The target here is a helix-turn-helix transcriptional regulator from Rhodobacterales, from a family of proteins that typically bind DNA. The patch in question poses an awkward chemical problem. It is mostly helical and crowded with arginines, whose long, charged side chains are costly to bury without a partner. Glutamines and serines lie between them, and greasy residues are few and scattered. A small helical protein of 90 residues has to find grip on that surface while keeping its own core intact. Every structure described here is a computed model, and whether a substitution strengthens, weakens or preserves binding is likewise a computational verdict, not a measurement.

The target chain: MNTIDSVVGKRIRASRRALGMSQADLGRAIGVRFQQVQKYETGANRVSASRLWAIADVLGVDVTQFFDGIEPVVASGVGKDARTRDTMSYLSDSEKLELVELFSALPSSQRQAVLAIIRSMADSEAHAALAAVT

The starting binder: SILEVAISLLESLEDYAQALRSELARARRSGRSERDQRELEELIAKFERAAEQLQRRLQQGEISPESLARDIVEYEALKREASELMRRID

The predicted pose of the binder on its target:
Amino acid sequence: MNTIDSVVGKRIRASRRALGMSQADLGRAIGVRFQQVQKYETGANRVSASRLWAIADVLGVDVTQFFDGIEPVVASGVGKDARTRDTMSYLSDSEKLELVELFSALPSSQRQAVLAIIRSMADSEAHAALAAVT
Amino acid sequence: SILEVAISLLESLEDYAQALRSELARARRSGRSERDQRELEELIAKFERAAEQLQRRLQQGEISPESLARDIVEYEALKREASELMRRID
Repeated sequence: MNTIDSVVGKRIRASRRALGMSQADLGRAIGVRFQQVQKYETGANRVSASRLWAIADVLGVDVTQFFDGIEPVVASGVGKDARTRDTMSYLSDSEKLELVELFSALPSSQRQAVLAIIRSMADSEAHAALAAVT
Repeated sequence: SILEVAISLLESLEDYAQALRSELARARRSGRSERDQRELEELIAKFERAAEQLQRRLQQGEISPESLARDIVEYEALKREASELMRRID
């Protein structure tokens, strides 16, 4: 999911890696298993506000650093639309373009359902690809 | 984009290997069996080889949907192996 959670997760990862810390080191410091840290860093799990402060404290950074350059949807819609449009103009496949437009128009809960279906289909494709290789 | 997915996968492989290296260090300090330590070492090597191979293909511009699908399948299998091992050690 390419959201605020994803951006925050990437910044946590960048800050942790800059210190040479493993996900296990960070996990121990904040009381979670390293697999949970990986889910935070990839945006697969949302980080609660209290957890985010703990992470910032452990990493020695201001929690606001994880949000630098993130524009509120209301304040920055034009700029974000232009960037999204540039990415979409790179895609010449009309099917890909239509998918992005339809997905973007969905309410959040329906987007989650579509993602779950896509993940399930990707797992089936990965299994079939493995079987074809073996 | 496919390149963004490949870069994210590479980072995940590297981070997982580093986390397992931290677990290996703890296993050595706590006197875990040589079998447990060897299994951790072998698993770390699998993650590191997968990362090295993916990184090489990224540098050479040789990422395709097919190759990336195989990389993802391998990554998921390695994660399952790691989860099983960590459960036994815990």

The starting binder has no pose the modelling can vouch for, so at the outset nothing reliable can be said about which of its residues touch the target.

The first mutant carries E11->Q and A19->H, both on the binder's first helix, with no dependable contacts known for either original residue. Following E11->Q and A19->H, the target is predicted to be bound worse than by the incumbent, which stays in place. The mutant has no trustworthy pose either, so the contacts offer no explanation.

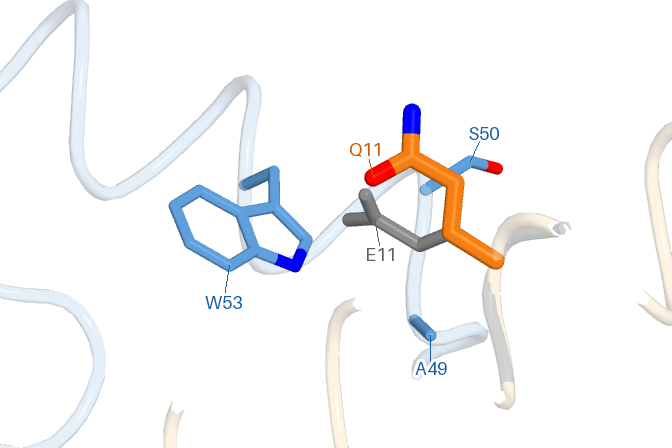
Close-up of E11->Q, old side chain in gray and new one in orange, with target residues A49, S50 and W53 in blue. Each close-up shows one of several predicted models, with close polar atoms joined by dashes; only those that persist from model to model count as bonds in the text.

Next come S12->T and R26->Y, again on helix 1 and again without a reliable picture of what S12 or R26 touches. If you make S12->T and R26->Y in this binder, predicted binding stays put, and the incumbent is kept. T12 and Y26 cannot be placed against the target with any certainty, so the tie goes unexplained.

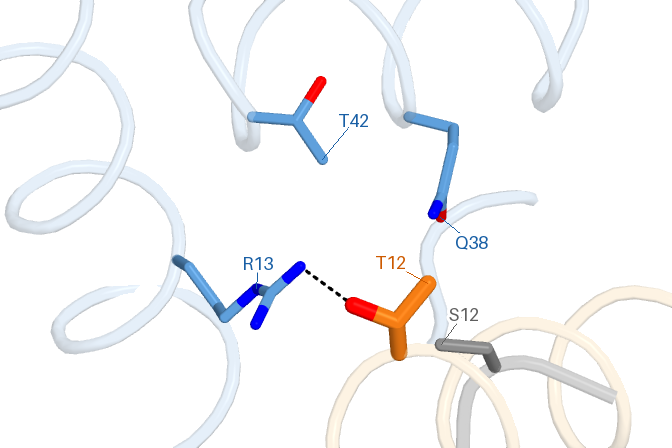
Close-up of S12->T, with target residues R13, Q38 and T42.

The next mutant pairs S12->A on helix 1 with D90->Q at the binder's C-terminal end. Neither S12 nor D90 has an established contact. The pair, S12->A with D90->Q, is predicted to disfavor binding to the target, and the incumbent stands. One substitution removes a hydroxyl and the other a negative charge, but without a dependable pose neither loss can be blamed.

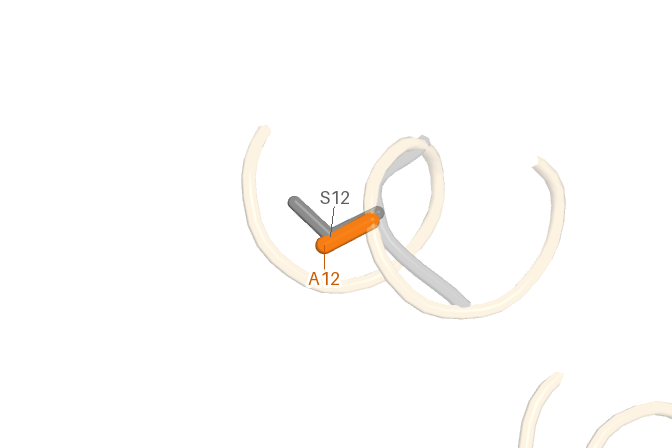
Close-up of S12->A, with no target residue near enough to be drawn.

S8->E is a single substitution near the start of helix 1, where S8 has no dependable contact. Following S8->E, the target is predicted to be bound better than by the incumbent, and this mutant replaces it. The model now settles into a credible pose, with E8 in a salt bridge to the target's K10. A negative charge facing a positive one is a plausible reason for the gain, though one contact hardly accounts for the whole pose falling into place.

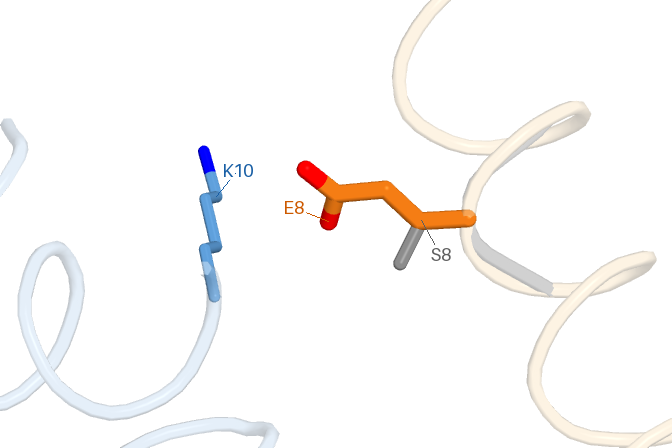
Close-up of S8->E, with target residue K10.

With a pose in hand, the old contacts can be read. The next mutant combines E11->S, A19->V, E23->I and E76->Q. In the incumbent, E11 forms a salt bridge with the target's R13, A19 rests against F34, E23 pairs with R28 while lying against A24 and F34, and E76 on helix 3 only grazes S109. If you make these four substitutions, predicted binding goes down, and by a wide margin; the incumbent stays. The credible pose disappears. Two acids that faced arginines are gone, which probably hurts, but the four changes can't be separated.

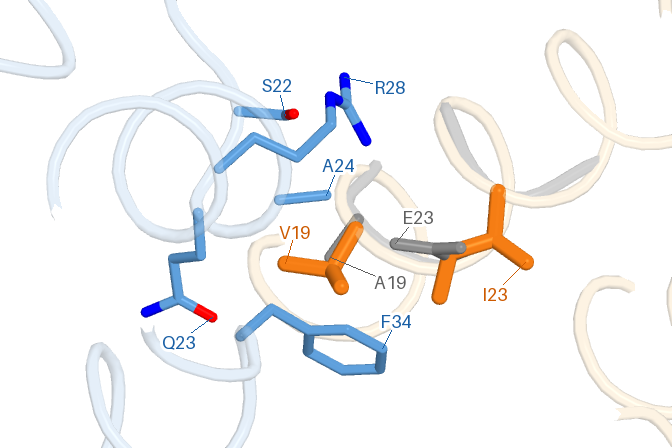
Close-up of A19->V and E23->I, with target residues S22, Q23, A24, R28 and F34.

S12->K and E23->Y come together next. S12 makes a hydrogen bond to the target's Q38 through its own backbone, and E23 has the contacts just described. Together, S12->K and E23->Y are predicted to disfavor binding strongly, so the incumbent is retained. Again no reliable pose survives. Y23 can't offer the negative charge that E23 gave R28, and K12 adds a positive charge to an arginine-rich neighborhood; either could contribute.

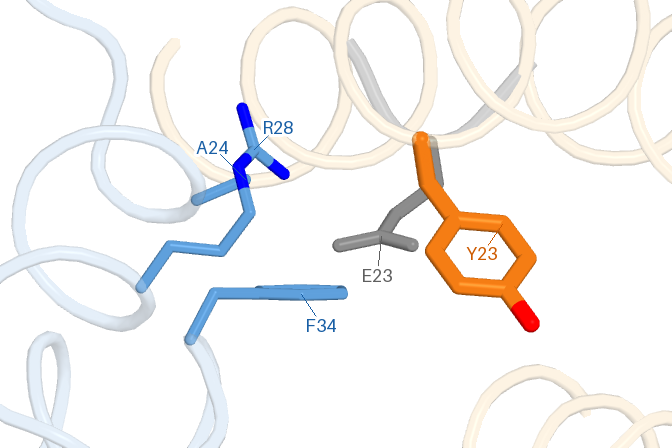
Close-up of E23->Y, with target residues A24, R28 and F34.

The next mutant moves to helix 3, with A82->T and R87->D. A82 makes only slight contact with the target's Q35, and R87 only slight contact with R33. Following A82->T and R87->D, the target is predicted to be bound better than by the incumbent, and the mutant takes over. T82 now lies against F34, and D87 forms a salt bridge with R33. Replacing a positive charge beside an arginine with a negative one is the likeliest help, although the two substitutions arrive together. The gain comes despite the loss of E8's bridge to K10 and S12's backbone bond to Q38.

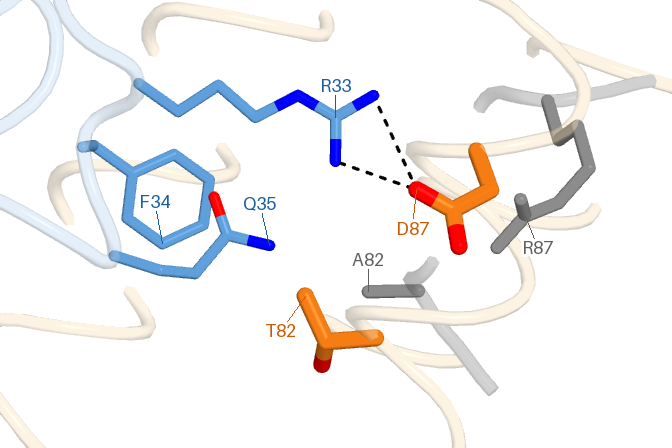
Close-up of A82->T and R87->D, with target residues R33, F34 and Q35.

Back on helix 1, the next mutant has Y16->R and R26->N. Y16 lies against the target's F34 and Q38. R26 lies along the target's R28, two like charges close together. If you make Y16->R and R26->N in this binder, predicted binding goes down sharply, and the incumbent remains. The pose is no longer credible. Trading an aromatic ring next to F34 for a positive charge is the more suspect half, since R26->N relieves a repulsion, but that is inference.

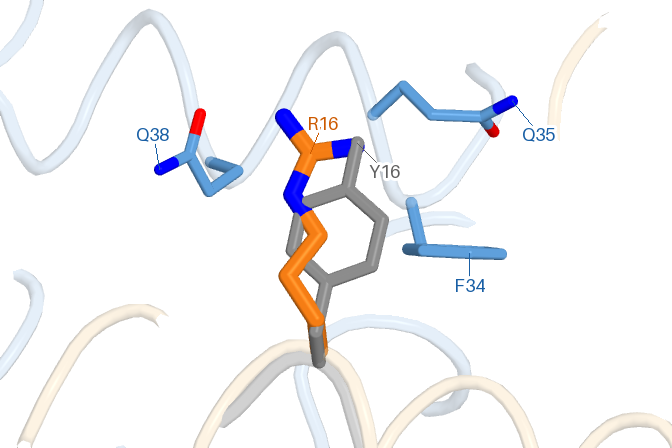
Close-up of Y16->R, with target residues F34, Q35 and Q38.

L20->Y is tested alone. L20, on helix 1, packs against the target's F34. Within the binding region, L20->Y is predicted to disfavor binding heavily, and the incumbent is unchanged. No dependable pose remains, and here the single substitution carries the whole effect. Tyrosine is bulkier than leucine and has a polar hydroxyl, so it may simply not fit where leucine did.

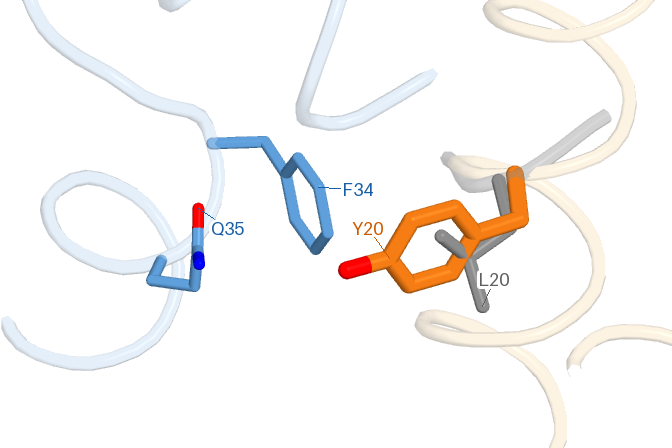
Close-up of L20->Y, with target residues F34 and Q35.

The next mutant joins E11->I and R26->E. E11 holds its salt bridge to the target's R13, and R26 still sits against R28 with its like charge. Following E11->I and R26->E, the target is predicted to be bound better than by the incumbent, and this mutant is carried forward. I11 packs along R13, E26 has no lasting contact, and the whole pose shifts. The binder's S22 gains a hydrogen bond to the target's R28, while D15 loses a salt bridge to R13, S22 its bond to the target's own S22, and D90 its packing on R33. Removing the clash of charge at R28 is a reasonable explanation, but the pair is never split.

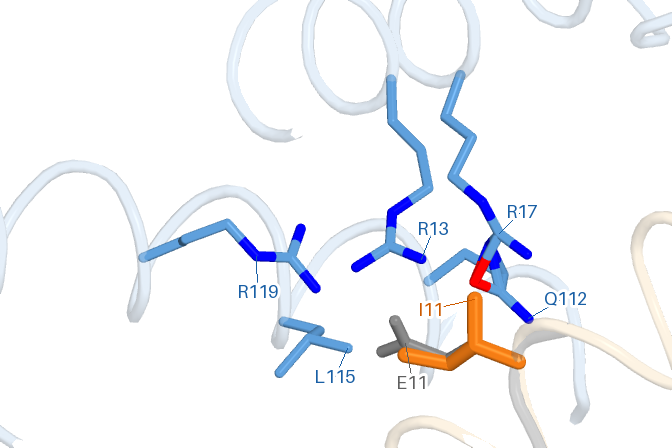
Close-up of E11->I, with target residues R13, R17, Q112, L115 and R119.

Four substitutions follow: V5->A, I11->L, E39->D and S83->D. V5 and E39 have no steady contact with the target, I11 packs on R13, and S83 on helix 3 hydrogen-bonds to Q35. If you make these four in this binder, predicted binding goes up, and the mutant becomes the incumbent. L11 now packs on both R13 and R17 and adds a backbone hydrogen bond to R17, while D83 keeps the bond to Q35. S12 gains a hydrogen bond to Q38 and T82 regains its packing on F34, at the cost of M86's backbone bond to R33. The broader contact at L11 fits the gain, but cannot claim it alone.

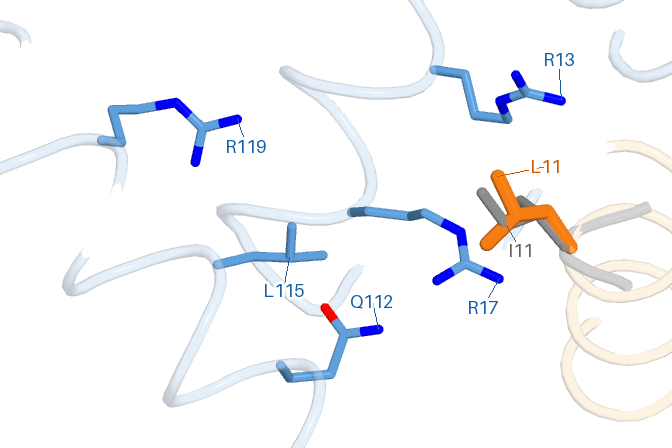
Close-up of I11->L, with target residues R13, R17, Q112, L115 and R119.

The next mutant has L3->R, E14->I, Y16->H and Q55->N. L3 packs on the target's L97, E14 forms salt bridges with R17 and R111, and Y16 lies against F34 and Q38. Q55, on helix 2, hydrogen-bonds to the backbone of S104 and L106 and to R111. Together these substitutions are predicted to disfavor binding by a large margin, and the incumbent holds. Only H16 keeps a contact, with F34. The pose shifts, and L11's packing on R13 and S12's bond to Q38 go too. Losing the acid that faces two arginines is probably costly, though four changes share the blame.

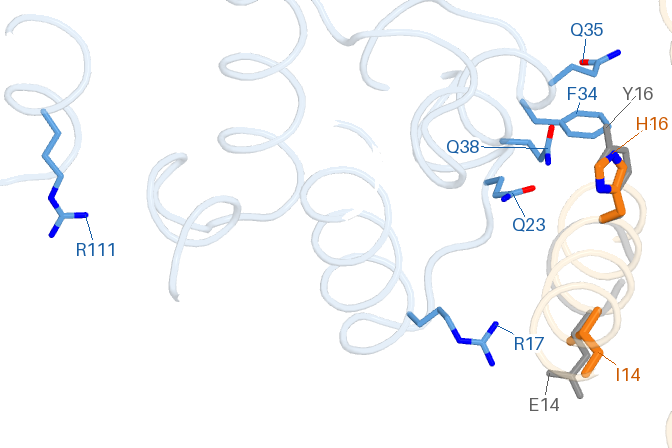
Close-up of Y16->H and E14->I, with target residues R17, Q23, F34, Q35, Q38 and R111.

L20->Y appears again, now with V73->I. L20 packs on the target's F34, and V73, on helix 3, has no steady contact. Following L20->Y and V73->I, the target is predicted to be bound far worse than by the incumbent, which stays. Y20 still packs on F34, but the pose shifts. S12 loses its bond to Q38, the binder's S22 its bond to D25, and E23 its packing on A24. The earlier single mutant makes the tyrosine the likelier culprit: touching F34 is evidently not enough if the larger side chain displaces its neighbors.

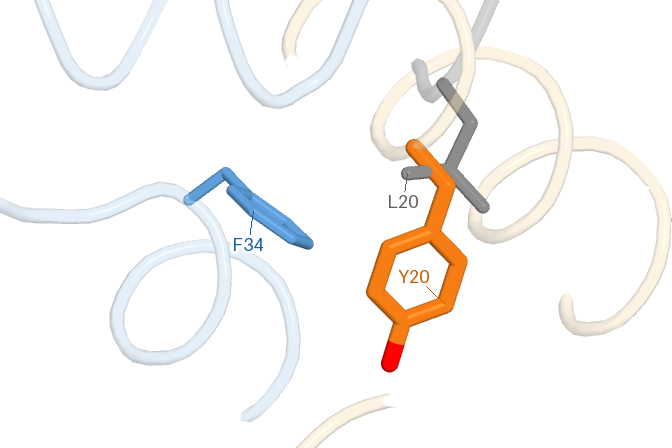
Close-up of L20->Y, with target residue F34.

Q18->D and Q60->R come next. The side chain of Q18 hydrogen-bonds to the backbone of the target's G20 and packs on S22; Q60, on helix 2, has no steady contact. If you make Q18->D and Q60->R, predicted binding stays put, and the incumbent is kept. D18 hardly meets S22 and loses the bond to G20, while R60 touches nothing lasting. The lost contacts would suggest a penalty, and the model doesn't show why there is none.

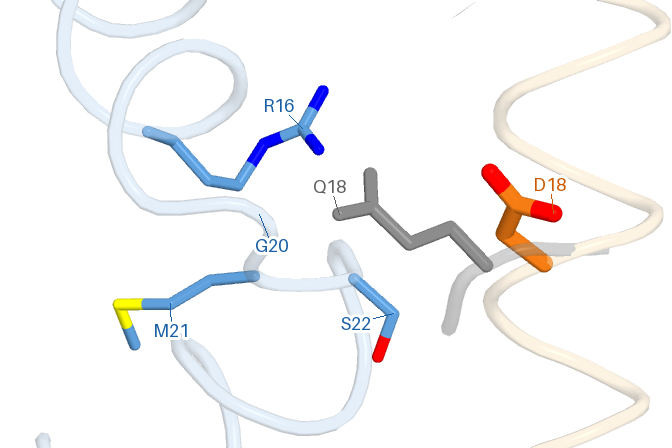
Close-up of Q18->D, with target residues R16, G20, M21 and S22.

The next mutant carries L3->Y and M86->L. L3 packs on the target's L97, and M86, on helix 3, packs on F34. L3->Y with M86->L is predicted to disfavor binding, and the incumbent remains. Y3 has no steady contact, whereas L86 still packs on F34. The binder's S22 trades its bonds to D25 and R28 for one to the target's S22, and E23 comes away from A24. The lost greasy contact at L97 is a likely contributor, but M86->L isn't cleared.

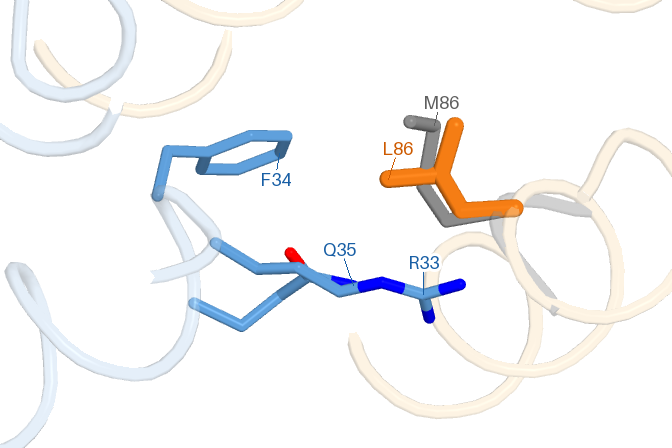
Close-up of M86->L, with target residues R33, F34 and Q35.

Q18->D returns in a mutant with S64->T. Q18 has the G20 and S22 contacts already described, and S64, in a loop, has none that lasts. Following Q18->D and S64->T, the target is predicted to be bound as well as by the incumbent, which is retained. D18 again barely reaches S22, and T64 stays clear of the target. With a second partner giving the same tie, Q18's contacts look dispensable in the model.

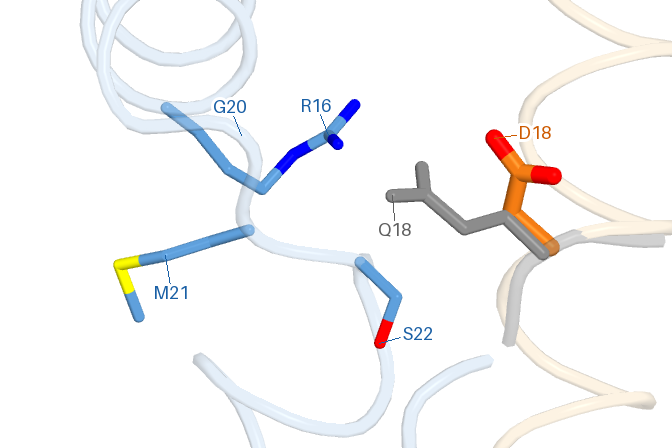
Close-up of Q18->D, with target residues R16, G20, M21 and S22.

Another mutant combines I2->L, I7->E, E26->N and E52->S. Of the original residues, only I7 makes steady contact, packing on the target's V100. If you make these four substitutions, predicted binding stays put, and the incumbent stands. E7 loses V100, and the other three new residues touch nothing steadily. The binder's S22 swaps its bonds to D25 and R28 for one to the target's S22, and M86 gains a backbone hydrogen bond to R33. These shifts may offset one another, but the contacts don't settle it.

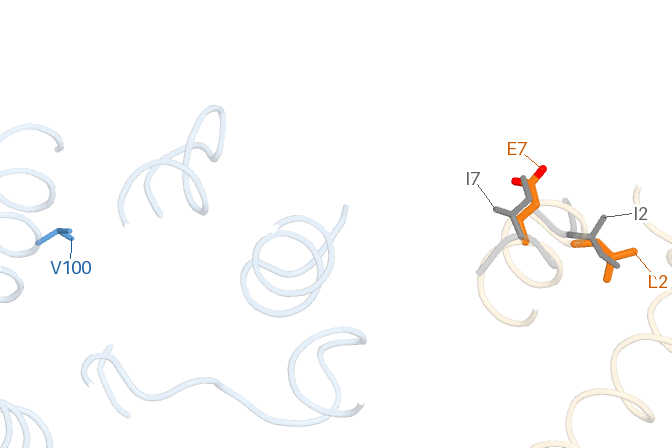
Close-up of I7->E and I2->L, with target residue V100.

L10->Q and D15->E come as a pair on helix 1. L10 has no steady target contact. D15 forms salt bridges with R16 and R17, packs on Q23, and sits near the like-charged E41. Together, L10->Q and D15->E are predicted to disfavor binding strongly, and the incumbent is unchanged. E15 keeps both bridges and adds R13, while Q10 touches nothing. Elsewhere S12 loses Q38, E14 loses R17, and the binder's S22 loses D25. Since L10 doesn't face the target, a polar replacement may upset the binder's own packing, but the longer acid could also be at fault.

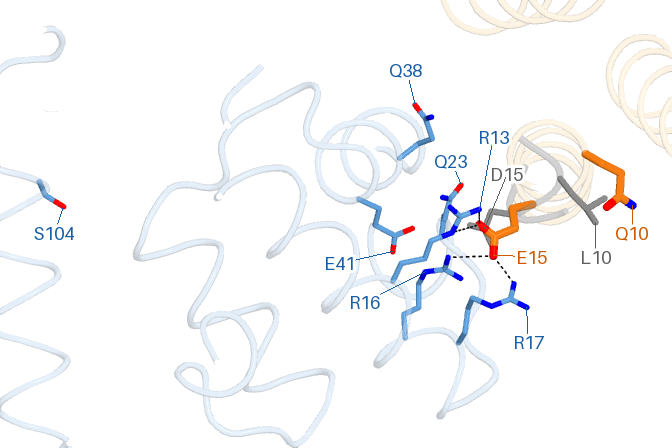
Close-up of D15->E and L10->Q, with target residues R13, R16, R17, Q23, Q38, E41 and S104.

The next mutant has E14->Q, A19->V, E23->L and Q59->D. E14 bridges R17 and R111, A19 packs on F34, and E23 pairs with R28 while packing on A24 and F34. Q59, on helix 2, hydrogen-bonds to the backbone of S104 and packs on S104 and A105. Following these four substitutions, the target is predicted to be bound far worse than by the incumbent, which stays. Q14 keeps only a hydrogen bond to R17, V19 spreads over Q23, A24 and F34, and L23 and D59 have no steady contact. The pose shifts, costing S12's bond to Q38, L20's packing on F34 and the binder S22's bond to R28, though D15 gains R13. Two fewer negative charges facing arginines is a sensible partial reason.

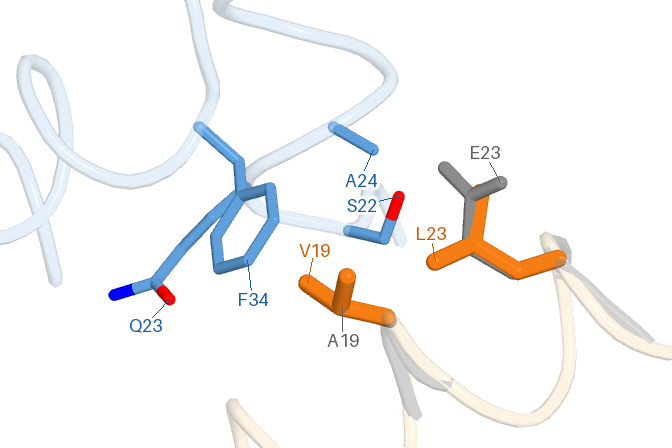
Close-up of A19->V and E23->L, with target residues S22, Q23, A24 and F34.

The best design overall is therefore the mutant that introduced V5->A, I11->L, E39->D and S83->D, built on S8->E, A82->T, R87->D, E11->I and R26->E. It is predicted to bind far better than the start, in a confidently modelled pose.

The final binder: SILEAAIELLLSLEDYAQALRSELAEARRSGRSERDQRDLEELIAKFERAAEQLQRRLQQGEISPESLARDIVEYEALKRETDELMDRID

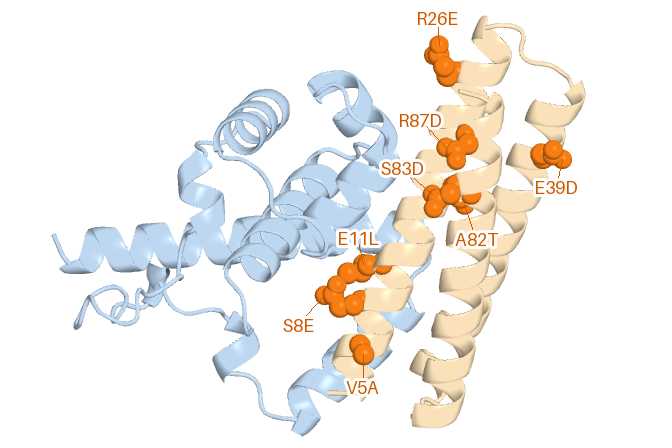
The whole final complex, target in pale blue and binder in pale orange, with side chains that differ from the start as orange spheres.

What this target wants, as far as the predictions go, is negative charge set against its arginines. In the final model E8 pairs with R13, E14 with R17 and R111, D15 with R16 and R17, E23 with R28, and D87 and D90 with R33. S8->E is the one acid whose benefit is isolated. Every mutant that removes the acid at E14 or E23 is predicted to be far worse, always with other changes alongside. Position 11 is the exception: glutamine and serine appear in losing mutants, while isoleucine and then leucine, packed along the arginines, appear in winning ones.

The second need is a snug, mostly greasy surface around F34, supplied by Y16, A19, L20, T82 and M86. Leucine at 20 has the firmest support, because tyrosine there fails alone as well as in company. Keeping A19 small and Y16 aromatic is favored too, with less certainty. At the far end, L3 against L97 looks worth keeping, while I7 against V100 seems more negotiable.

Polar side chains do the linking: S12 and Y75 reach Q38, D83 reaches Q35, and Q55 and Q59 reach the backbone around S104. Q18 tolerates aspartate in both mutants that try it. The predictions favor avoiding positive charge near the arginines, extra bulk at L20, and polar swaps at greasy positions such as L10 that may support the binder's own fold, though that last point rests on a paired mutant.